Interviewer: What surface does this nanobody cover on its target, artemin a from Percomorphaceae?

Designer: It lies across several strands and their adjoining loops, where hydrophobic side chains, charged groups and backbone edges are within reach. The structures and binding effects are all computed, so they may be mistaken.

Interviewer: The target sequence is: PKRPKGSASCRVEKRQTRVRELGLGYDSDEIVLFKYCVGSCRPARRNYDLALGALAARGAISARKVSGRPCCRPTRYETVSFMDARAMWQTIRWLSAADCGCVG

The starting nanobody is: QVKLEESGGGLVQAGRSLRLSCAASEHTFSLYSMGWFRQAPGKERESVAVISYDGSKTSYADSVKGRFTISRDNAKKTLYLQMNSLKPEDTAVYYCAAKKLRSTGKISWGQGTQVTVSS

Predicted starting complex, target first:
């Protein structure tokens, strides 16, 4: 294979979790399926990335200030709804990852 | 994936009653919490009533407490909303909603049924 791999690529993982454990201040024991991104991304090799690397190596720009790699992040989010302790439906936008990909 | 179909809407005079029904296509209906929501023109969709999967817990919007009753029949895979003492401000499209337990929490919506209350 062309890609050296010791770990999985950028992908969605799922975990059943109690809403109260999400740390968002909701009082609910309802279990929801939380989706999140795991893995890493290969360095980008566009002209921008190559130029950035060359300038940083020469000290023309600060390597500390730049972000040179794509990040494994949600490319789409899903809304999650649940029933709280008072039997009210609550809705949290932007909570779960619908898809994951290398962004940047 | 549950499909939901509302019925029972229509034009009705204030003070009268309507009963809405929502038929579900899912064999595992008893794994879903259910709700009725409504949306008047130019307003955001709002919760009207919610019922737990087994019917043991319900909640109502303050504006409908004492007038509306949510219920479910899991054997018939049907959700109901009994709407008594209707007021013109109850005029809206009413939607059936379902959320499966232990799922991503995505709400499944019906197509809606129009309720119009004339004074």
């Amino acid at each position: 294979p062309k890609r050296p791999k010791g770990s999985a690529s950028c992908r969605v993982e799922k975990r059943q979790t109690r809403v109260r454990e999400l740390g968002l201040g909701y009082d609910s024991d309802e279990i929801v399926l939380f989706k999140y991104c795991v893995g890493s991304c290969r360095p980008a090799r566009r002209n921008y990335d190559l130029a950035l690397g060359a300038l940083a190596a020469r000290g023309a720009i600060s390597a500390r200030k730049v972000s040179g790699r794509p990040c494994c992040r949600p490319t789409r989010y899903e809304t999650v709804s649940f029933m709280d302790a008072r039997a009210m439906w609550q809705t949290i936008r932007w909570l779960s990852a619908a898809d994951c990909g290398c962004v940047g | 994936q549950v499909k939901l179909e509302e019925s029972g809407g229509g034009l009705v005079q204030a003070g009268r009653s309507l009963r809405l029904s929502c038929a579900a296509s899912e064999h595992t209906f008893s794994l879903y919490s259910m709700g009725w929501f409504r949306q008047a023109p130019g307003k955001e969709r709002e919760s009207v009533a919610v019922i737990s999967y087994d019917g043991s817990k319900t909640s109502y919007a303050d504006s409908v407490k004492g007038r509306f009753t949510i219920s479910r029949d899991n054997a018939k895979k049907t959700l109901y909303l009994q709407m008594n003492s209707l007021k013109p401000e109850d005029t809206a499209v009413y939607y059936c909603a379902a959320k499966k337990l232990r799922s991503t929490g995505k709400i499944s919506w019906g197509q809606g049924t129009q309720v119009t209350v004339s004074s």

Numbering runs sequentially along each chain, with no antibody scheme. How do they meet?

Designer: The binder's F37, V50, A97, K99 and I107 gather around target W89, and K99 also forms a salt bridge with target E30. CDR2 covers target M83 and A87, while CDR3 makes backbone hydrogen bonds with target L33 and S81.

Interviewer: What does S59L do in CDR2?

Designer: It is expected to reduce affinity. Serine hydrogen-bonds to the backbone of target A87, which leucine's side chain cannot do. That may explain the loss, though the variant has no reliable pose.

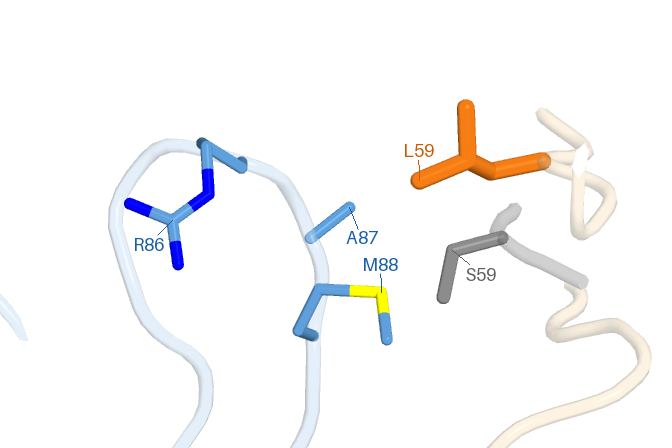
S59L beside target R86, A87 and M88, with the old side chain gray, the new one orange and target residues blue. Here and below, any dashes link polar atoms that lie close in one sampled model; some don't hold up in repeat predictions, and the text doesn't count them.

Interviewer: And S33H/K57G/R102G/K106E?

Designer: The predicted effect is neutral. In CDR1, position 33 trades a hydrogen bond to target W89 for one to E30, and rests on M83. In CDR3, position 102 gives up its hold on target Q16 and I31. Positions 57 and 106 contribute little either way. Gains and losses may cancel, and we keep the starting design.

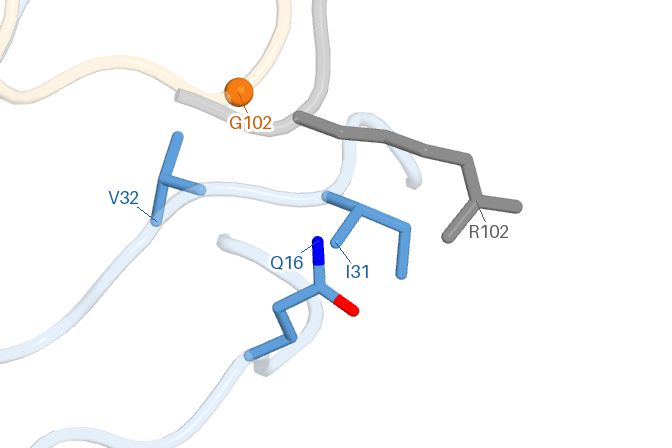
R102G with target Q16, I31 and V32.

Interviewer: What about K57G/T104S?

Designer: The modelled interface deteriorates. K57 only grazes target A87, and T104 in CDR3 brushes L33 and its neighbours. With such light contacts and no dependable new pose, the cause is unclear.

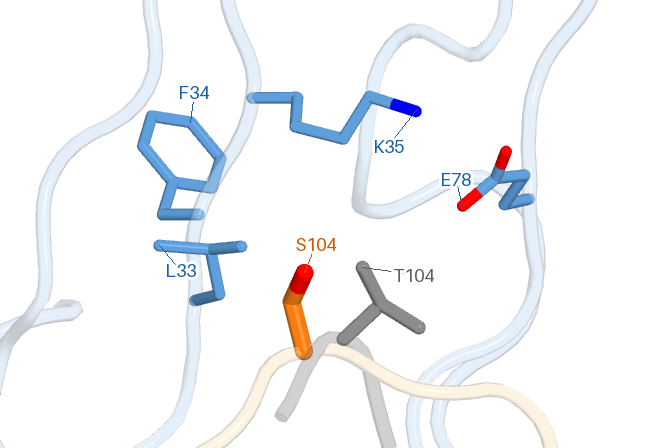
T104S laid onto the earlier design's pose, near target L33, K35 and E78.

Interviewer: How does V50T/S52G/K99R/K106F fare?

Designer: Predicted affinity is about unchanged, so it is not adopted. Three of the replaced residues touch target W89, M83 or E30, but the variant's placement is too uncertain to say what takes over.

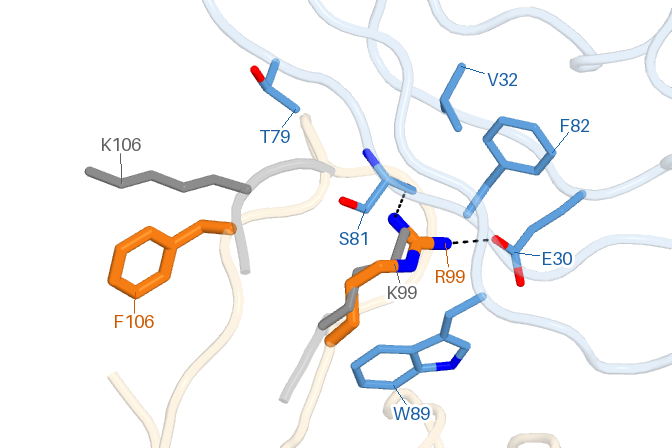
K99R/K106F with target E30, T79, S81 and W89.

Interviewer: What happens with V50S/S59N?

Designer: This pair is expected to enhance affinity and becomes the working design. Position 50 stops leaning on target W89 and hydrogen-bonds to the backbone of A87. N59 bonds to the backbone of target R86 and lies against A87 and M88. Small polar groups seem to suit this exposed backbone, though neither substitution can take sole credit.

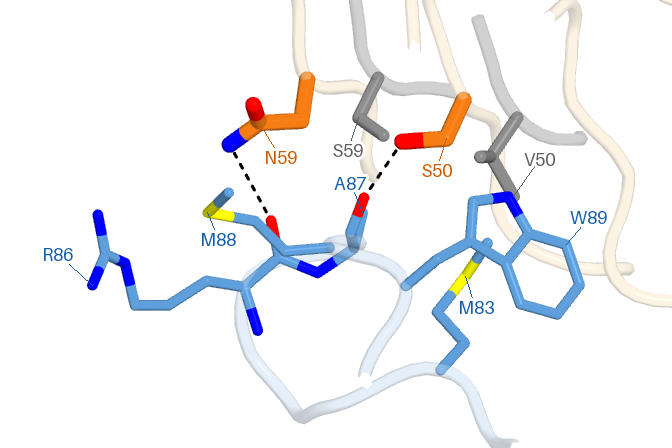
V50S/S59N with target R86, A87, M88 and W89.

Interviewer: And G35E/A97P/I107L?

Designer: The predicted effect is strongly negative. All three positions border target W89, with I107 packed against it and S81. A charge beside the tryptophan, or a proline constraining the base of CDR3, could be disruptive, but no trustworthy pose emerges to show it.

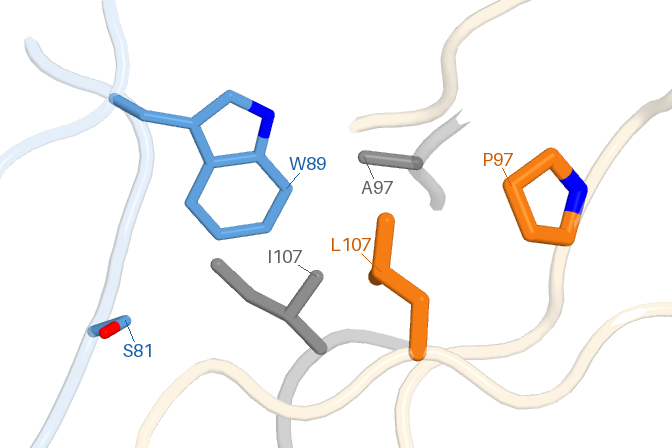
A97P/I107L beside target S81 and W89.

Interviewer: What comes of S50I/K100R?

Designer: The modelled interface deteriorates. Isoleucine restores packing on target W89 but sacrifices the hydrogen bond to A87. Position 100 goes from grazing target E30 to no steady contact. I suspect the lost bond, although the two changes are not separated.

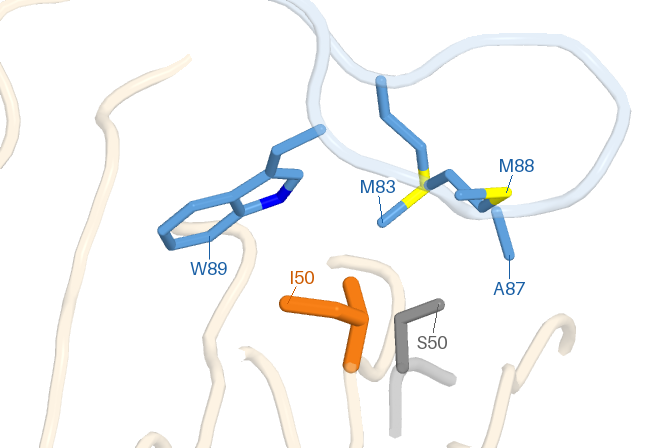
S50I with target M83, A87 and W89.

Interviewer: What does I51L change?

Designer: Affinity is expected to stay much the same. Either isomer hardly reaches target M83, so this CDR2 position seems peripheral. We retain isoleucine.

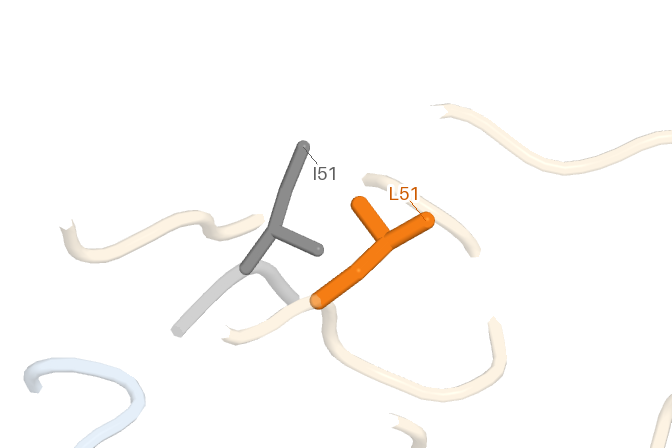
I51L, with no target residue close enough to be drawn.

Interviewer: And S52K?

Designer: The predicted effect is positive, and it joins the working design. Serine only skims target M83. Lysine lays its long hydrocarbon stem against M83 and A87 and forms a salt bridge with target D29. Its reach and charge both appear useful beside this acidic loop.

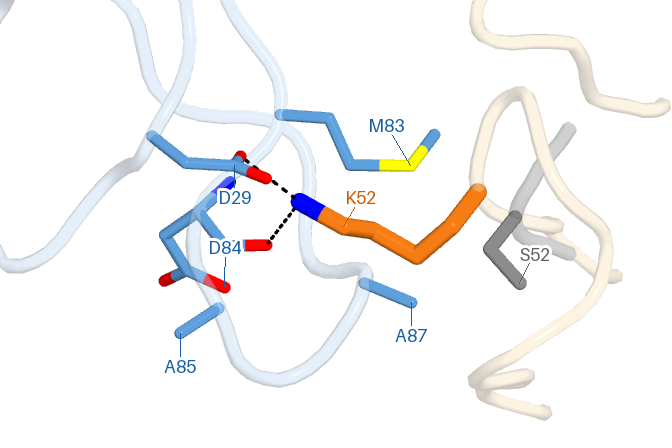
S52K with target D29, M83, D84 and A87.

Interviewer: How about S50Q/K52R/K57L/T58I?

Designer: That is expected to reduce affinity sharply. It replaces the CDR2 side chains that bond to target A87, pair with D29 and lie along R86. Crowding is plausible, but without a credible pose I cannot blame any one substitution.

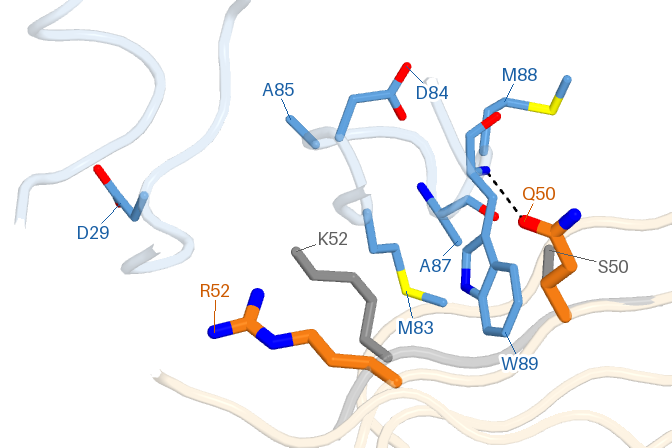
S50Q/K52R with target D29, M83, A87 and W89.

Interviewer: What about S33R/S50D/L101R/S103E?

Designer: The modelled interface deteriorates badly. In the working design, S33 and L101 touch target E30, S50 bonds to A87, and the backbones of L101 and S103 pair with I31 and L33. Four new charges may be hard to accommodate in these close contacts, though the variant's pose is unresolved.

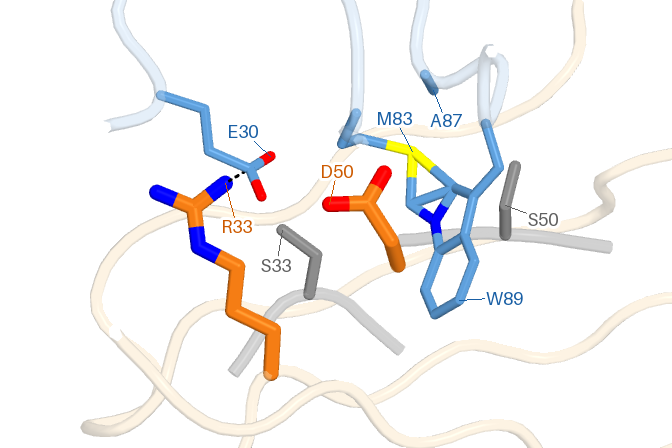
S33R/S50D with target E30, M83, A87 and W89.

Interviewer: What does R102G do alone?

Designer: Its predicted effect is neutral, so arginine stays for now. Arginine hydrogen-bonds to target Q16 and rests on I31, whereas glycine bonds to both through its backbone. The main chain can apparently stand in for the side chain.

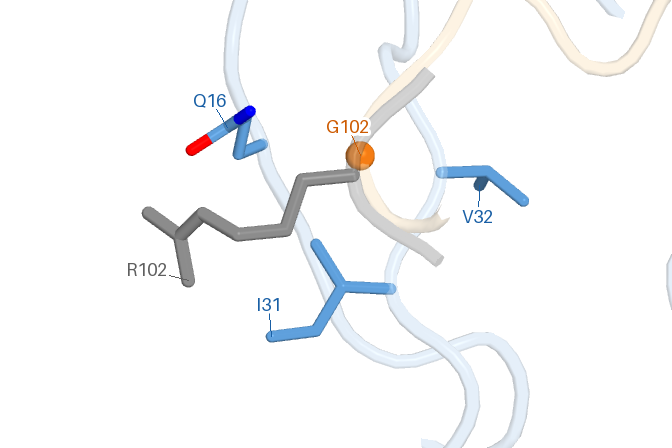
R102G beside target Q16, I31 and V32.

Interviewer: And K99D/L101V?

Designer: The modelled interface holds about level, and the pair is set aside. D99 still touches target W89 but loses the E30 salt bridge, while the shorter V101 hardly reaches E30. New contacts from binder S50 to target M83 and binder R102 to target Q16 may compensate. The salt bridge from position 99 looks dispensable.

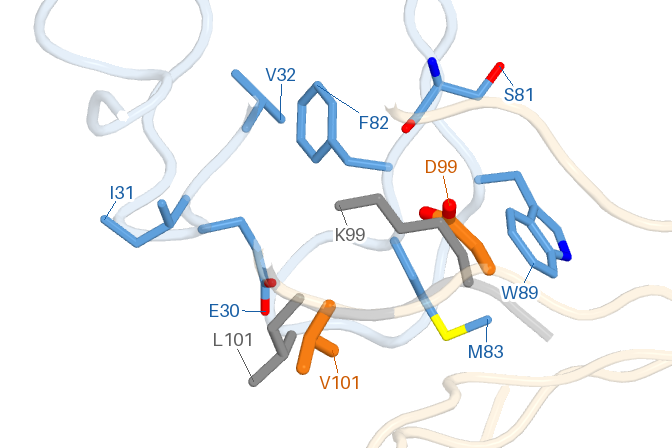
K99D/L101V with target E30, I31 and W89.

Interviewer: What follows from S56G/R102G/T104S/K106G?

Designer: Together they are expected to enhance affinity, and all four are carried forward. G102 again bonds through its backbone to target Q16 and I31, and S104 keeps threonine's packing on L33. Position 56 makes no steady contact, and 106 stays marginal. Binder K52 gains a salt bridge with target E30, while K99 loses its own and bonds to the backbone of S81. Smaller residues may let CDR3 settle against the strands, but R102G alone is neutral, so the gain seems to need some of the others.

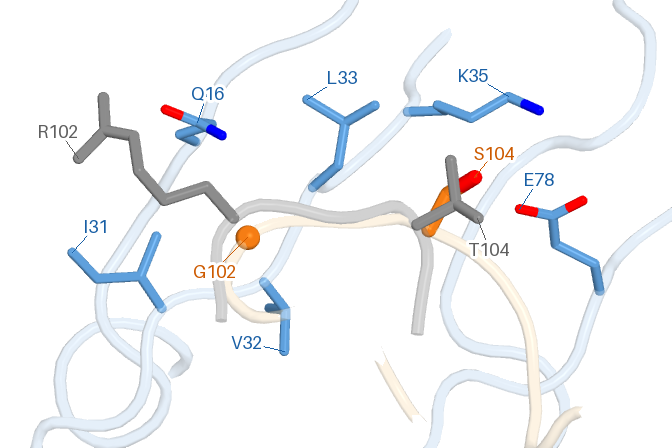
R102G/T104S with target Q16, I31, L33 and E78.

Interviewer: How does D54N/K57G/L101I turn out?

Designer: The modelled interface improves, making this the working design. I101 adds packing on target I31 to the contact with E30, a reasonable fit for a branched hydrophobic side chain. G57 surrenders lysine's packing on target R86 and A87, and position 54 has no steady contact before or after. Removing its negative charge could help near an acidic patch, but the contributions are not isolated.

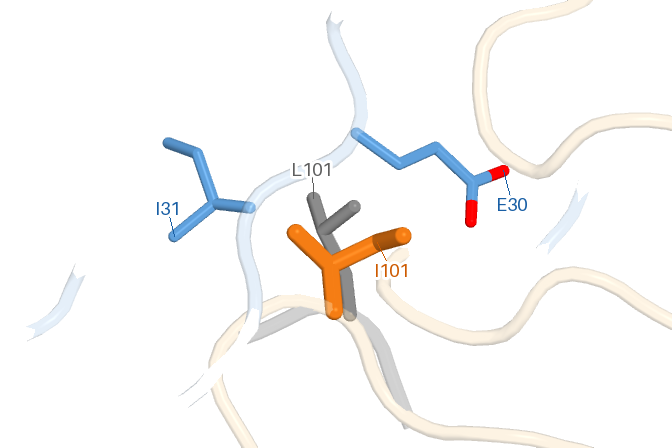
L101I with target E30 and I31.

Interviewer: And G35V/Y53T/G102S?

Designer: The predicted effect is heavily negative. V35 now presses on target W89, and T53 loses tyrosine's faint contact with E30. S102 lacks glycine's backbone bonds to target Q16 and I31, and binder K52 loses its bonds to E30 and D84. Bulk at 35 may displace the binder, or serine may alter the CDR3 backbone.

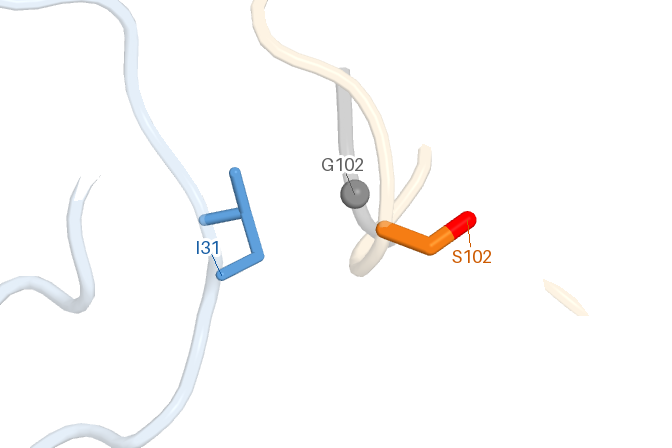
G102S near target I31, with the old binder laid onto the new pose.

Interviewer: What does S50V do?

Designer: It is expected to reduce affinity substantially. Valine touches target M83, A87 and W89 but cannot make serine's hydrogen bond to the A87 backbone. Binder S33 and K52 also lose their bonds to target E30. As a single substitution, this is the clearest sign that a small polar group matters more here than added hydrophobic contact.

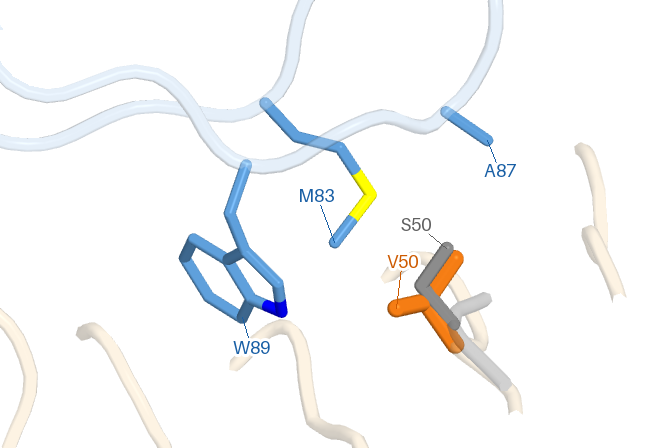
S50V with target M83, A87 and W89.

Interviewer: Which design comes out best overall?

Designer: The one carrying V50S/S52K/D54N/S56G/K57G/S59N/L101I/R102G/T104S/K106G. Its predicted affinity is far better than the starting design's, with moderate confidence in the interface.

Its sequence is: QVKLEESGGGLVQAGRSLRLSCAASEHTFSLYSMGWFRQAPGKERESVASIKYNGGGTNYADSVKGRFTISRDNAKKTLYLQMNSLKPEDTAVYYCAAKKIGSSGGISWGQGTQVTVSS

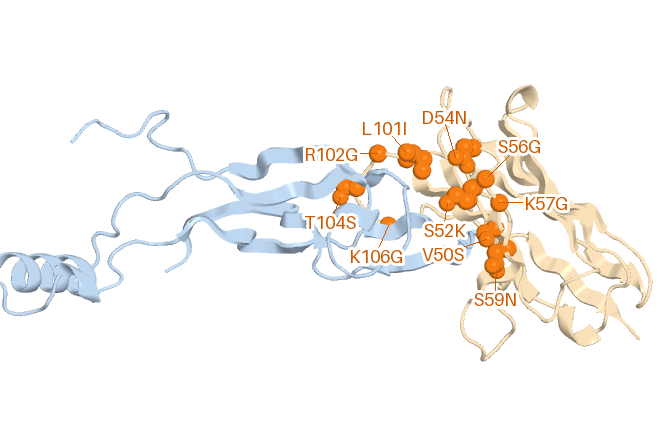
The whole final complex, with the target pale blue, the binder pale orange and side chains that differ from the start as orange spheres.

Interviewer: So what does this target want from a binder?

Designer: The predictions favor packing around target W89, supplied by binder F37, K99 and I107. Along the backbone of target R86 and A87, they favor small polar side chains, serine at 50 and asparagine at 59. Lysine at 52 suits the acidic loop, pairing with target E30 and bonding to the backbone of D84, while binder S33 also bonds to E30.

In CDR3, they favor isoleucine at 101 against target I31, followed by small residues. The backbones of G102, S103 and G105 pair with target I31, L33 and S81, and S104 bonds to E78.

They argue against hydrophobic replacements at 50 and 59. Larger residues at 35 and clusters of new charges at the interface also look risky, though that evidence comes only from combined substitutions.